# Weighing mutations in an antibody against a VbhA domain protein

The target is an antitoxin VbhA domain-containing protein from Clostridium.

Target sequence: MKDKSLIKNSTREERQKRVNGAIAIQMTEGPAPPKEAMDLYQKYIDGAMEIDEILKILIEKYTVK

Starting antibody Fv, with heavy (H:) and light (L:) chains each numbered sequentially: VH: QVQLVQSGAEVKKPGASVKVSCKAFGYTFNSDYIHWVRQAPGQGLEWVGWILLNFGMIRYAQKFQGRVTMTRDTSISTAYMELSRLRSDDTAVYYCARADDSDDGWTMFYWGQGTMVTVSS VL: DIQMTQSPSSVSASVGDRVTIACQASQSVKNSLNWYQQRPGKAPQLLIYKASTLQSGVPSRFSGSGSGTDFTLTINSLQPEDFATYYCQQNYYYPFTFGGGTKLEIK

Folding the sequences together gives this model.
């Protein structure tokens, strides 16, 4: 199955919509994303970083140890 | 003040491996990035990759994928970079560098003194 | 890979001069552009990040400008300690890439 979340399988517009949707869902359940998360999401939109990597970074940075 | 102290110079033969250490002082070893950058003699700077210190997430430059391993030991505030299957063009000074607690985790605010690795037959 | 082109590769200047160093990225890196100073035999030191923000402790005679693909480091009223090699670096796209450096020498 082709993974449509990957940068190579998506357009900037599609990635923007995906990020907008994810932020909207997050904000109904908790606080707005911190600035670092928003900056990382912009890198996905621009094709600079895959979304799976961004999510792993956020889990690593914001999971209390 | 933040200080990063690296292990001493190494001389290696082609085909060997080297492991460079980077110990942090005056800083809580937490969720920040440690970057590794190298500089061949008389040449510019080349980014090798980063490690996130909390759980050890890594990202390598594609050029080094398969030959580099970055690890850390949080109990002694130390990060490591191991480079395998060395060749003469791996001769360089290897630096570790740390981001600070700002939102810009990919800016290298504090640098270690460098570790010279010489690969010669 | 994003190619970072620095110019000039070297410059000779006198104490008190104004020096300008250019850095061009092969595609937009937004404002994700850093400047480092490296004195002979020493590790690099951060001068400027996010194109124009001075690192703590950096003298105000240093300034950075630009966005997108074209960036400039300016040193006003050059001091003896400023003779070093200067590198730009983008950190928006993997791999993070450095310019080739600009060596600033005393005239």
């Amino acid at each position: 199955m082709k993974d449509k979340s990957l940068i190579k399988n998506s357009t900037r517009e599609e990635r923007q919509k995906r990020v907008n949707g994810a932020i909207a869902i997050q904000m109904t359940e908790g606080p707005a994303p911190p600035k670092e998360a928003m900056d990382l999401y912009q890198k996905y939109i621009d094709g600079a970083m895959e979304i799976d990597e961004i999510l792993k970074i956020l889990i690593e940075k914001y999971t209390v140890k | 003040q933040v200080q990063l102290v690296q292990s001493g110079a190494e001389v290696k033969k082609p085909g060997a491996s080297v492991k460079v250490s980077c110990k942090a002082f005056g800083y809580t070893f937490n969720s920040d990035y440690i970057h590794w950058v190298r500089q061949a003699p008389g040449q510019g700077l080349e980014w090798v990759g980063w490690i996130l210190l909390n759980f050890g997430m890594i990202r390598y430059a594609q050029k080094f994928q398969g030959r580099v391993t970055m690890t850390r030991d949080t109990s002694i505030s130390t990060a490591y970079m191991e480079l395998s299957r060395l060749r003469s063009d791996d001769t360089a000074v290897y630096y570790c560098a740390r981001a600070d607690d700002s939102d810009d985790g990919w800016t290298m605010f504090y640098w270690g003194q460098g570790t010279m690795v010489t690969v010669s037959s | 890979d994003i190619q970072m082109t620095q110019s000039p590769s070297s410059v000779s200047a006198s104490v008190g001069d104004r020096v300008t160093i250019a850095c061009q990225a092969s595609q937009s890196v937004k404002n994700s552009l850093n400047w480092y100073q490296q004195r002979p035999g020493k590790a690099p030191q951060l001068l400027i990040y996010k194109a124009s923000t001075l690192q703590s402790g950096v003298p105000s005679r240093f300034s950075g400008s630009g966005s997108g693909t074209d960036f400039t480091l300016t040193i006003n009223s050059l001091q003896p300690e400023d003779f070093a090699t200067y590198y730009c670096q983008q950190n928006y796209y993997y791999p993070f890439t450095f310019g080739g450096g600009t060596k600033l020498e005393i005239k």

Every structure and binding outcome here is a computational prediction, and none comes from an assay.

## 1. H:G56R+L:Y92F

In the starting design, our current lead, the backbone of H:G56 in CDR-H2 hydrogen-bonds to target E60. L:Y92 in CDR-L3 rests against target K43, D46 and A48 and hydrogen-bonds to D46. What is the expected outcome of H:G56R+L:Y92F?

Probably greatly diminished binding. No reliable bound arrangement emerges, so the new contacts are unknown. Arginine may crowd the loop, and phenylalanine lacks tyrosine's hydrogen-bonding hydroxyl; either could be responsible.

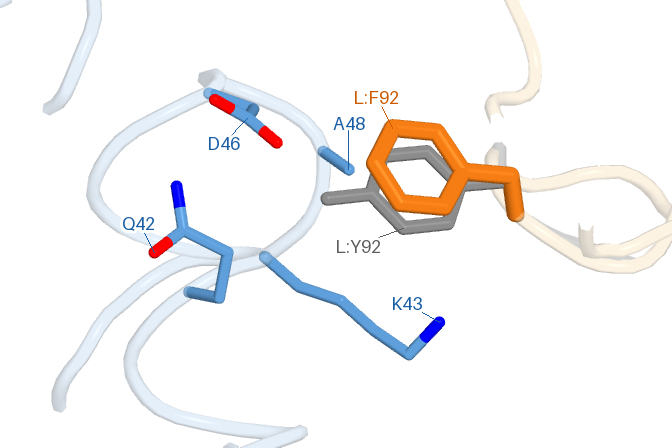
L:Y92F overlaid on the earlier pose, with the old side chain gray, the new one orange, and target Q42, K43, D46 and A48 blue. Only one of the repeated predictions is pictured each time, with dashes for its possible hydrogen bonds; the description keeps to bonds found in a majority of the models.

## 2. H:L52E

H:L52 in CDR-H2 lies against target I57 and E60. Is the H:L52E variant predicted to bind more tightly than the current lead?

No, far less tightly. It cannot be placed on the target with confidence. A plausible reason is that glutamate brings negative charge beside target E60 while giving up a nonpolar contact with I57.

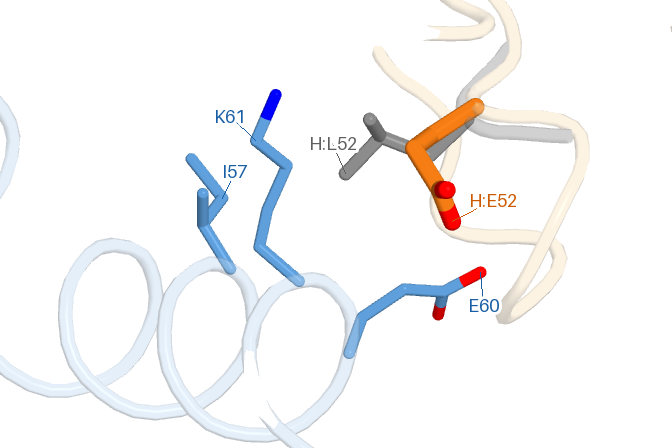
H:L52E overlaid on the earlier pose, near target I57, E60 and K61.

## 3. H:N54R+H:W106L

H:N54 in CDR-H2 hydrogen-bonds to the backbone of target E60 and touches K65, which its own backbone also bonds. H:W106 in CDR-H3 leans on target K43 and M49. Could H:N54R+H:W106L give the binder a tighter hold?

No, a much looser hold is predicted, with no dependable pose. Arginine might repel target K65, and leucine would cover less surface than tryptophan, but we cannot separate the two effects.

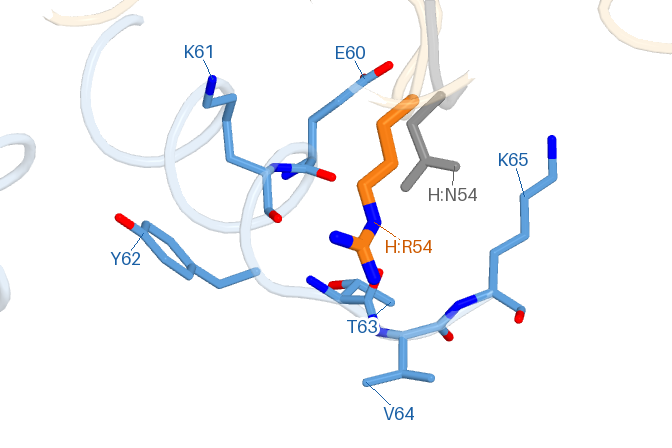
H:N54R overlaid on the earlier pose, beside target E60 through K65.

## 4. H:L53K+H:F55L

In CDR-H2, H:L53 only grazes target E60, while H:F55 contacts E60 and K65 and makes a backbone hydrogen bond to E60. What's the predicted effect of H:L53K+H:F55L on binding?

Negative, and strongly so. The modelled complex is too uncertain to show why. A new charge and a reshaped neighbor could unsettle this loop.

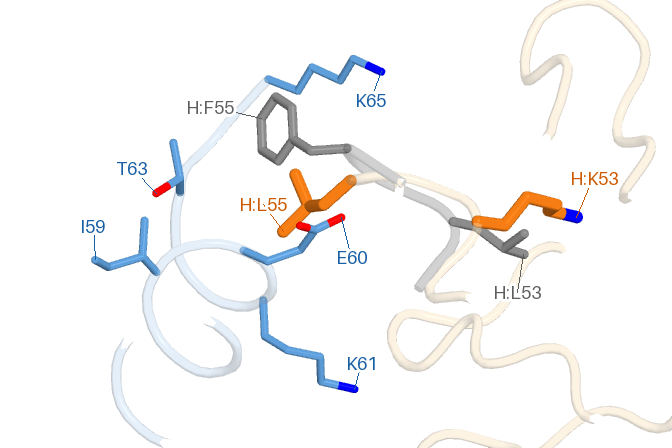
H:L53K+H:F55L overlaid on the earlier pose, near target E60, K61 and K65.

## 5. H:F55Y+L:S32Q

H:F55 still sits against target E60 and K65, and L:S32 in CDR-L1 just brushes target K43. In which direction does H:F55Y+L:S32Q push predicted binding?

Downward. Both side chains grow, so crowding is possible, though there is no trustworthy pose in which to check.

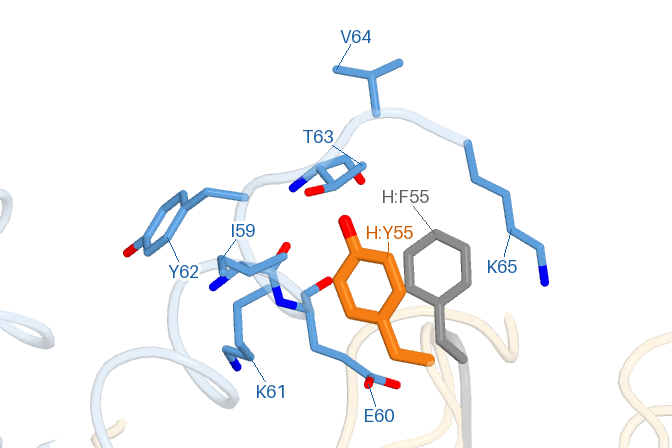
H:F55Y overlaid on the earlier pose, beside target I59 through K65.

## 6. H:Y33V+H:F55N

H:Y33 in CDR-H1 lightly touches target I57 and K61, close to where H:F55 meets E60 and K65. What binding outcome should we expect from H:Y33V+H:F55N?

Probably much weaker binding, and the new contacts remain unresolved. Two aromatic rings disappear together, so this design cannot tell us whether either one is needed.

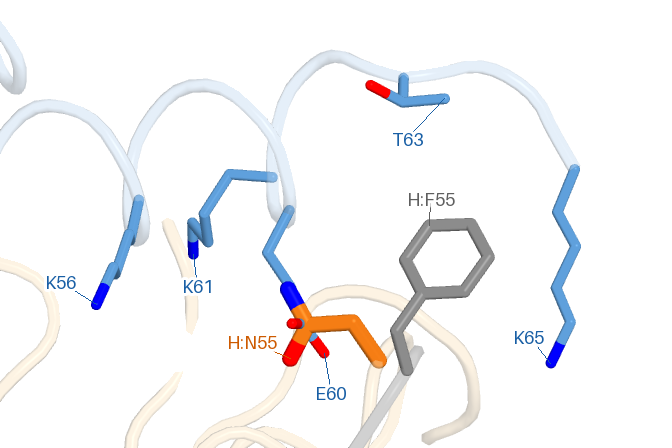
H:F55N overlaid on the earlier pose, near target K56, E60 and K65.

## 7. H:G56H

Return to H:G56 and its backbone hydrogen bond to target E60. Does H:G56H alone bind more tightly than the current lead?

No, it is predicted to bind less tightly, without a well-defined pose. Both designs that replace this glycine lose ground, suggesting that the loop needs its small size or its backbone freedom.

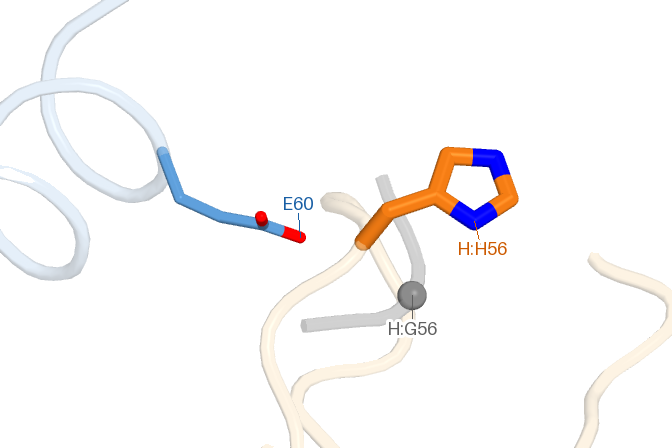
H:G56H overlaid on the earlier pose, with target E60.

## 8. H:D103E+L:Y94F

H:D103 in CDR-H3 scarcely reaches target E36. L:Y94 in CDR-L3 presses against target M49 and E53 and hydrogen-bonds to E53. Could H:D103E+L:Y94F tighten the hold?

No, the computed hold is far looser, and the binder's placement is uncertain. Losing the hydroxyl that can bond to target E53 is one possible cause; extending an acid toward E36 is another.

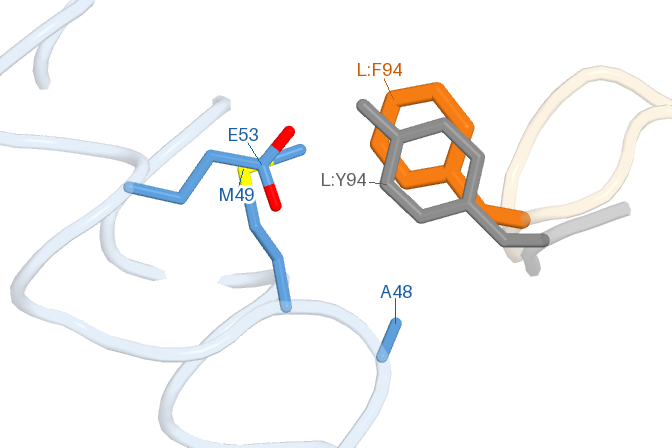
L:Y94F overlaid on the earlier pose, near target A48, M49 and E53.

## 9. H:F55S

Now H:F55, which touches target E60 and K65 and bonds to E60 through its backbone, changes by itself. What is the predicted effect of H:F55S on binding?

Positive, and this design becomes the current lead. Serine touches and hydrogen-bonds to target E60. Elsewhere, H:Y33 settles against target K61, and H:W106 reaches target L40. The ring is dispensable, and removing it may let nearby loops seat better. The earlier leucine and asparagine were also smaller than phenylalanine, but each came with a second mutation.

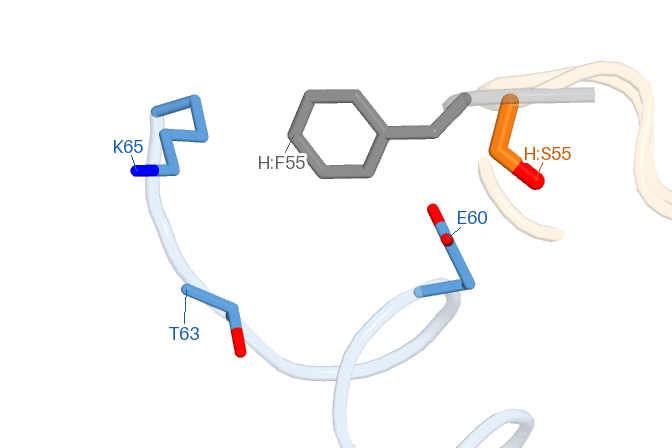
H:F55S with target E60, T63 and K65.

## 10. H:I58T+H:W106R

H:I58 in CDR-H2 has no lasting contact with the target, whereas H:W106 now spans target L40, K43, M49 and I57. Which way does H:I58T+H:W106R move predicted binding?

Downward. The binder shifts, with H:T58 still making no stable contact. H:R106 touches target M49, hydrogen-bonds to the A48 backbone and forms a salt bridge with E53. H:W50 also meets target E53, and H:D104 gains salt bridges to target K43 and K61.

However, H:Y33 leaves target K61, while H:N54 loses its hydrogen bond and H:S55 its packing at target E60. The new charge pairs apparently do not repay these losses and the removal of a broad nonpolar ring.

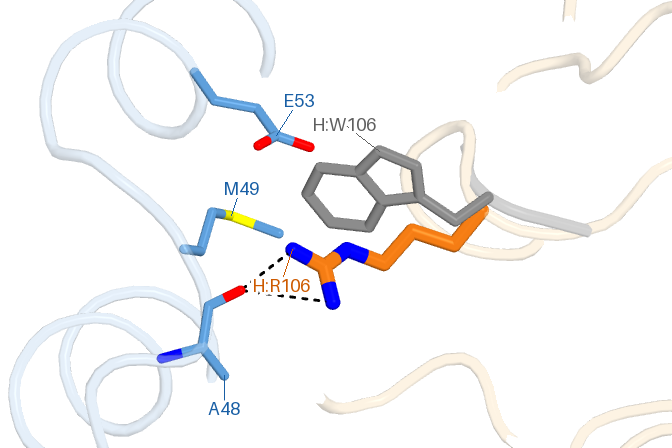
H:W106R with target A48, M49 and E53, the old binder overlaid on the new pose.

## 11. H:Y33N+L:K30N

In the current lead, H:Y33 rests on target K61, and L:K30 in CDR-L1 forms a salt bridge with target D46. What is the expected outcome of H:Y33N+L:K30N?

Probably sharply diminished binding, with no convincing pose. Asparagine supplies neither an aromatic surface nor a positive charge, and either loss could matter.

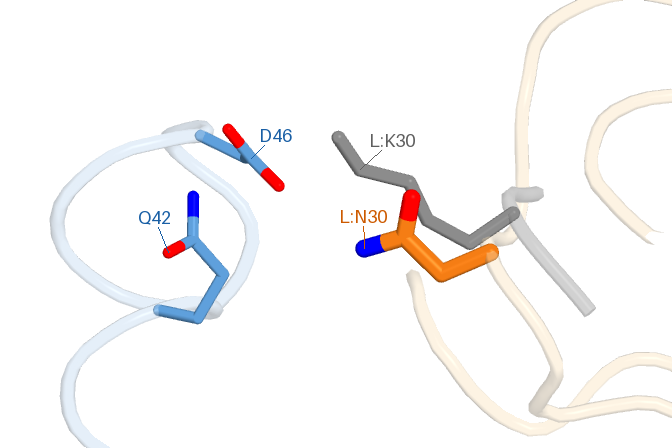
L:K30N with target Q42 and D46.

## 12. H:N54H+H:R59H

Within CDR-H2, H:N54 hydrogen-bonds to the backbone of target E60, and H:R59 makes a salt bridge with target E53. Is H:N54H+H:R59H expected to bind more tightly than the current lead?

No, much less tightly, and its contacts cannot be assigned. Histidine is shorter than arginine and mostly neutral, so the salt bridge probably goes. The bulkier ring at H:54 may also contribute.

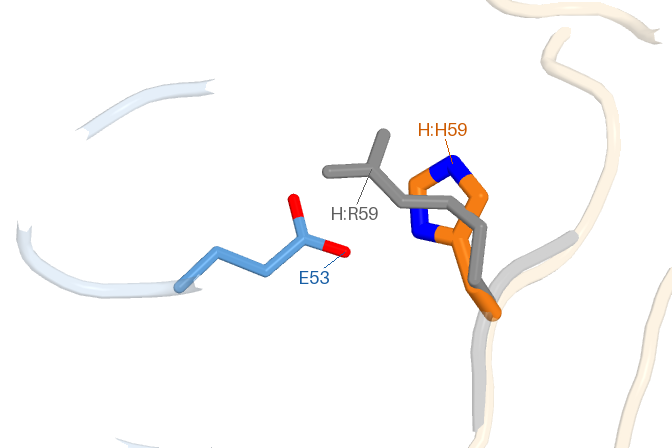
H:R59H overlaid on the earlier pose, with target E53.

## 13. L:Y92F+L:Y93W

L:Y92 contacts target K43, D46 and A48, hydrogen-bonding to D46 and, through its own backbone, to K43. Its neighbor L:Y93 covers target A48. Could L:Y92F+L:Y93W give a firmer hold?

No, the predicted hold is far looser, with no settled pose. Both designs containing L:Y92F fare badly, which casts suspicion on the missing hydroxyl. Neither isolates it, however, and tryptophan may simply be too large next door.

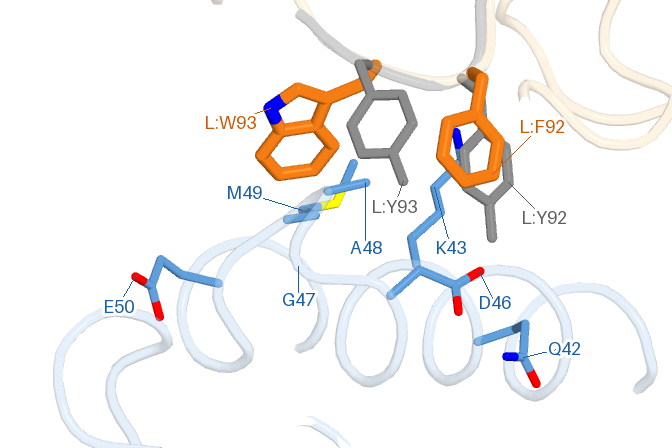
L:Y92F+L:Y93W overlaid on the earlier pose, near target K43, D46, G47 and A48.

## 14. H:N30H+H:L52N

H:N30 in CDR-H1 makes no consistent contact, and H:L52 now lies against target K61. What's the computed effect of H:N30H+H:L52N on binding?

Positive, so both mutations join H:F55S in the current lead. H:H30 skims target E60 and K65, H:N52 sits against E60, and H:S31 gains a hydrogen bond to it. In exchange, H:Y33 releases target K61, and target E60 loses its backbone bond with H:N54 and its packing with H:S55.

Neutral, polar asparagine may suit this acidic neighbor in a way that the glutamate of design 2 does not, although the gain belongs to the pair of mutations.

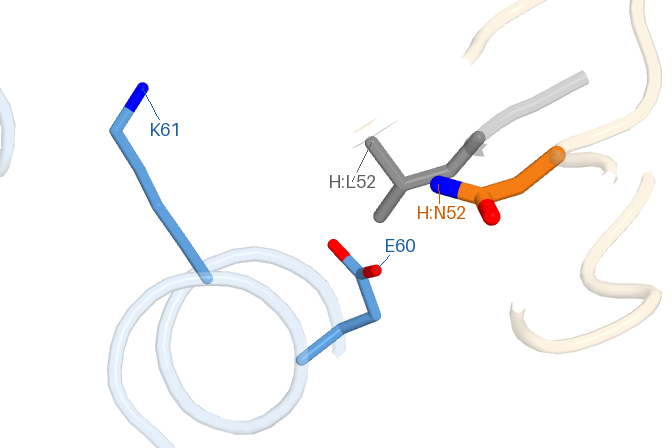
H:L52N with target E60 and K61.

## 15. H:D101G+L:K30R

H:D101 in CDR-H3 has no regular partner on the target, while L:K30 pairs with target D46. In which direction does H:D101G+L:K30R push predicted binding?

Upward, making this the current lead. H:G101 likewise has no stable contact. L:R30 keeps the salt bridge and adds packing against target Q42, despite approaching the positive charge of target R12. Arginine's longer reach and flat tip may explain the gain, but glycine could also alter CDR-H3.

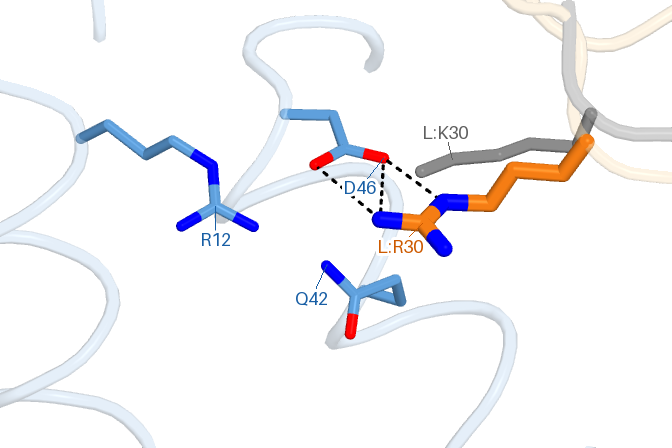
L:K30R with target R12, Q42 and D46.

## 16. L:R30K

L:R30 bridges to target D46 and touches Q42, close to R12. L:R30K restores lysine while keeping H:G101. What binding outcome do we expect?

Probably greatly diminished binding, so arginine stays. Lysine retains the salt bridge but loses the contact with target Q42. The pose shifts, and L:Y93 loses a hydrogen bond to the backbone of target D46. This single mutation shows that arginine matters in this background, probably because its shape helps position the light chain.

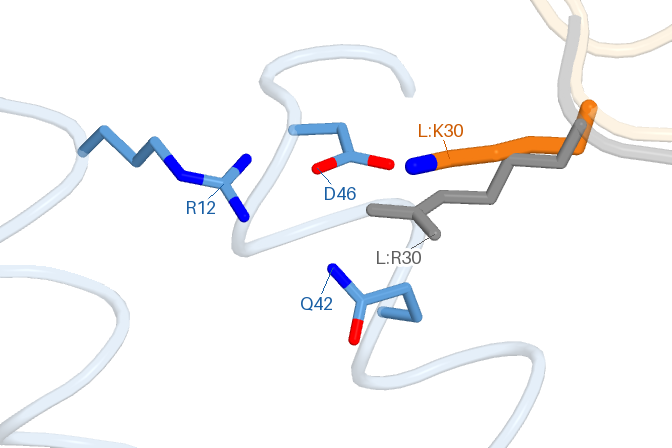
L:R30K with target R12, Q42 and D46.

## What does this target want from a binder?

The best overall is design 15, carrying H:N30H+H:L52N+H:F55S+H:D101G+L:K30R. Its predicted binding is far better than the start's, and its interface is modelled with confidence.

Its sequence: VH: QVQLVQSGAEVKKPGASVKVSCKAFGYTFHSDYIHWVRQAPGQGLEWVGWINLNSGMIRYAQKFQGRVTMTRDTSISTAYMELSRLRSDDTAVYYCARADGSDDGWTMFYWGQGTMVTVSS VL: DIQMTQSPSSVSASVGDRVTIACQASQSVRNSLNWYQQRPGKAPQLLIYKASTLQSGVPSRFSGSGSGTDFTLTINSLQPEDFATYYCQQNYYYPFTFGGGTKLEIK

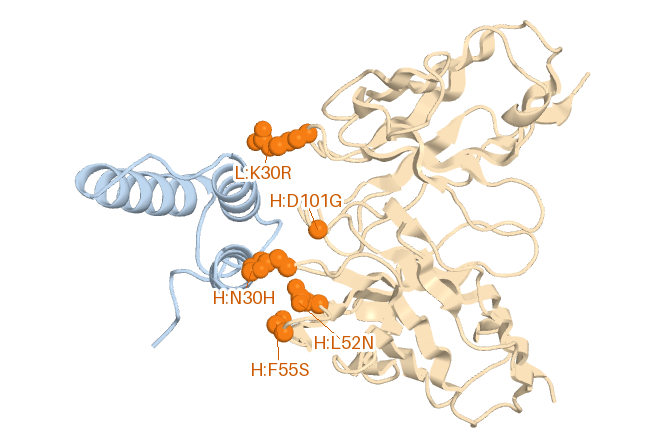
The whole final complex, with the target pale blue, the binder pale orange, and side chains that differ from the start as orange spheres.

Around target D46, the predictions favor arginine at L:30 and tyrosines in CDR-L3. L:Y92 hydrogen-bonds to target D46 and the Q42 backbone, L:Y93 to the D46 backbone, and L:Y94 to E53, while their rings provide packing. Target E53 also pairs with the positive H:R59. The nonpolar target M49 and I57 appear to suit the broad ring of H:W106, with H:M57 also covering I57.

Near target E60, the favored side chains are small, neutral and polar: H:S31 and H:N52 hydrogen-bond to it, and serine outperforms phenylalanine at H:55. In the final model, H:H30 also bonds to the backbone of target K61 and T63 and rests against K65.

The predictions argue against an acid at H:52, a bulky replacement for H:G56, and a return to lysine at L:30. More tentatively, since those mutations come in pairs, they discourage removing the hydroxyls of L:Y92 and L:Y94, the charge of H:R59, or the ring of H:W106.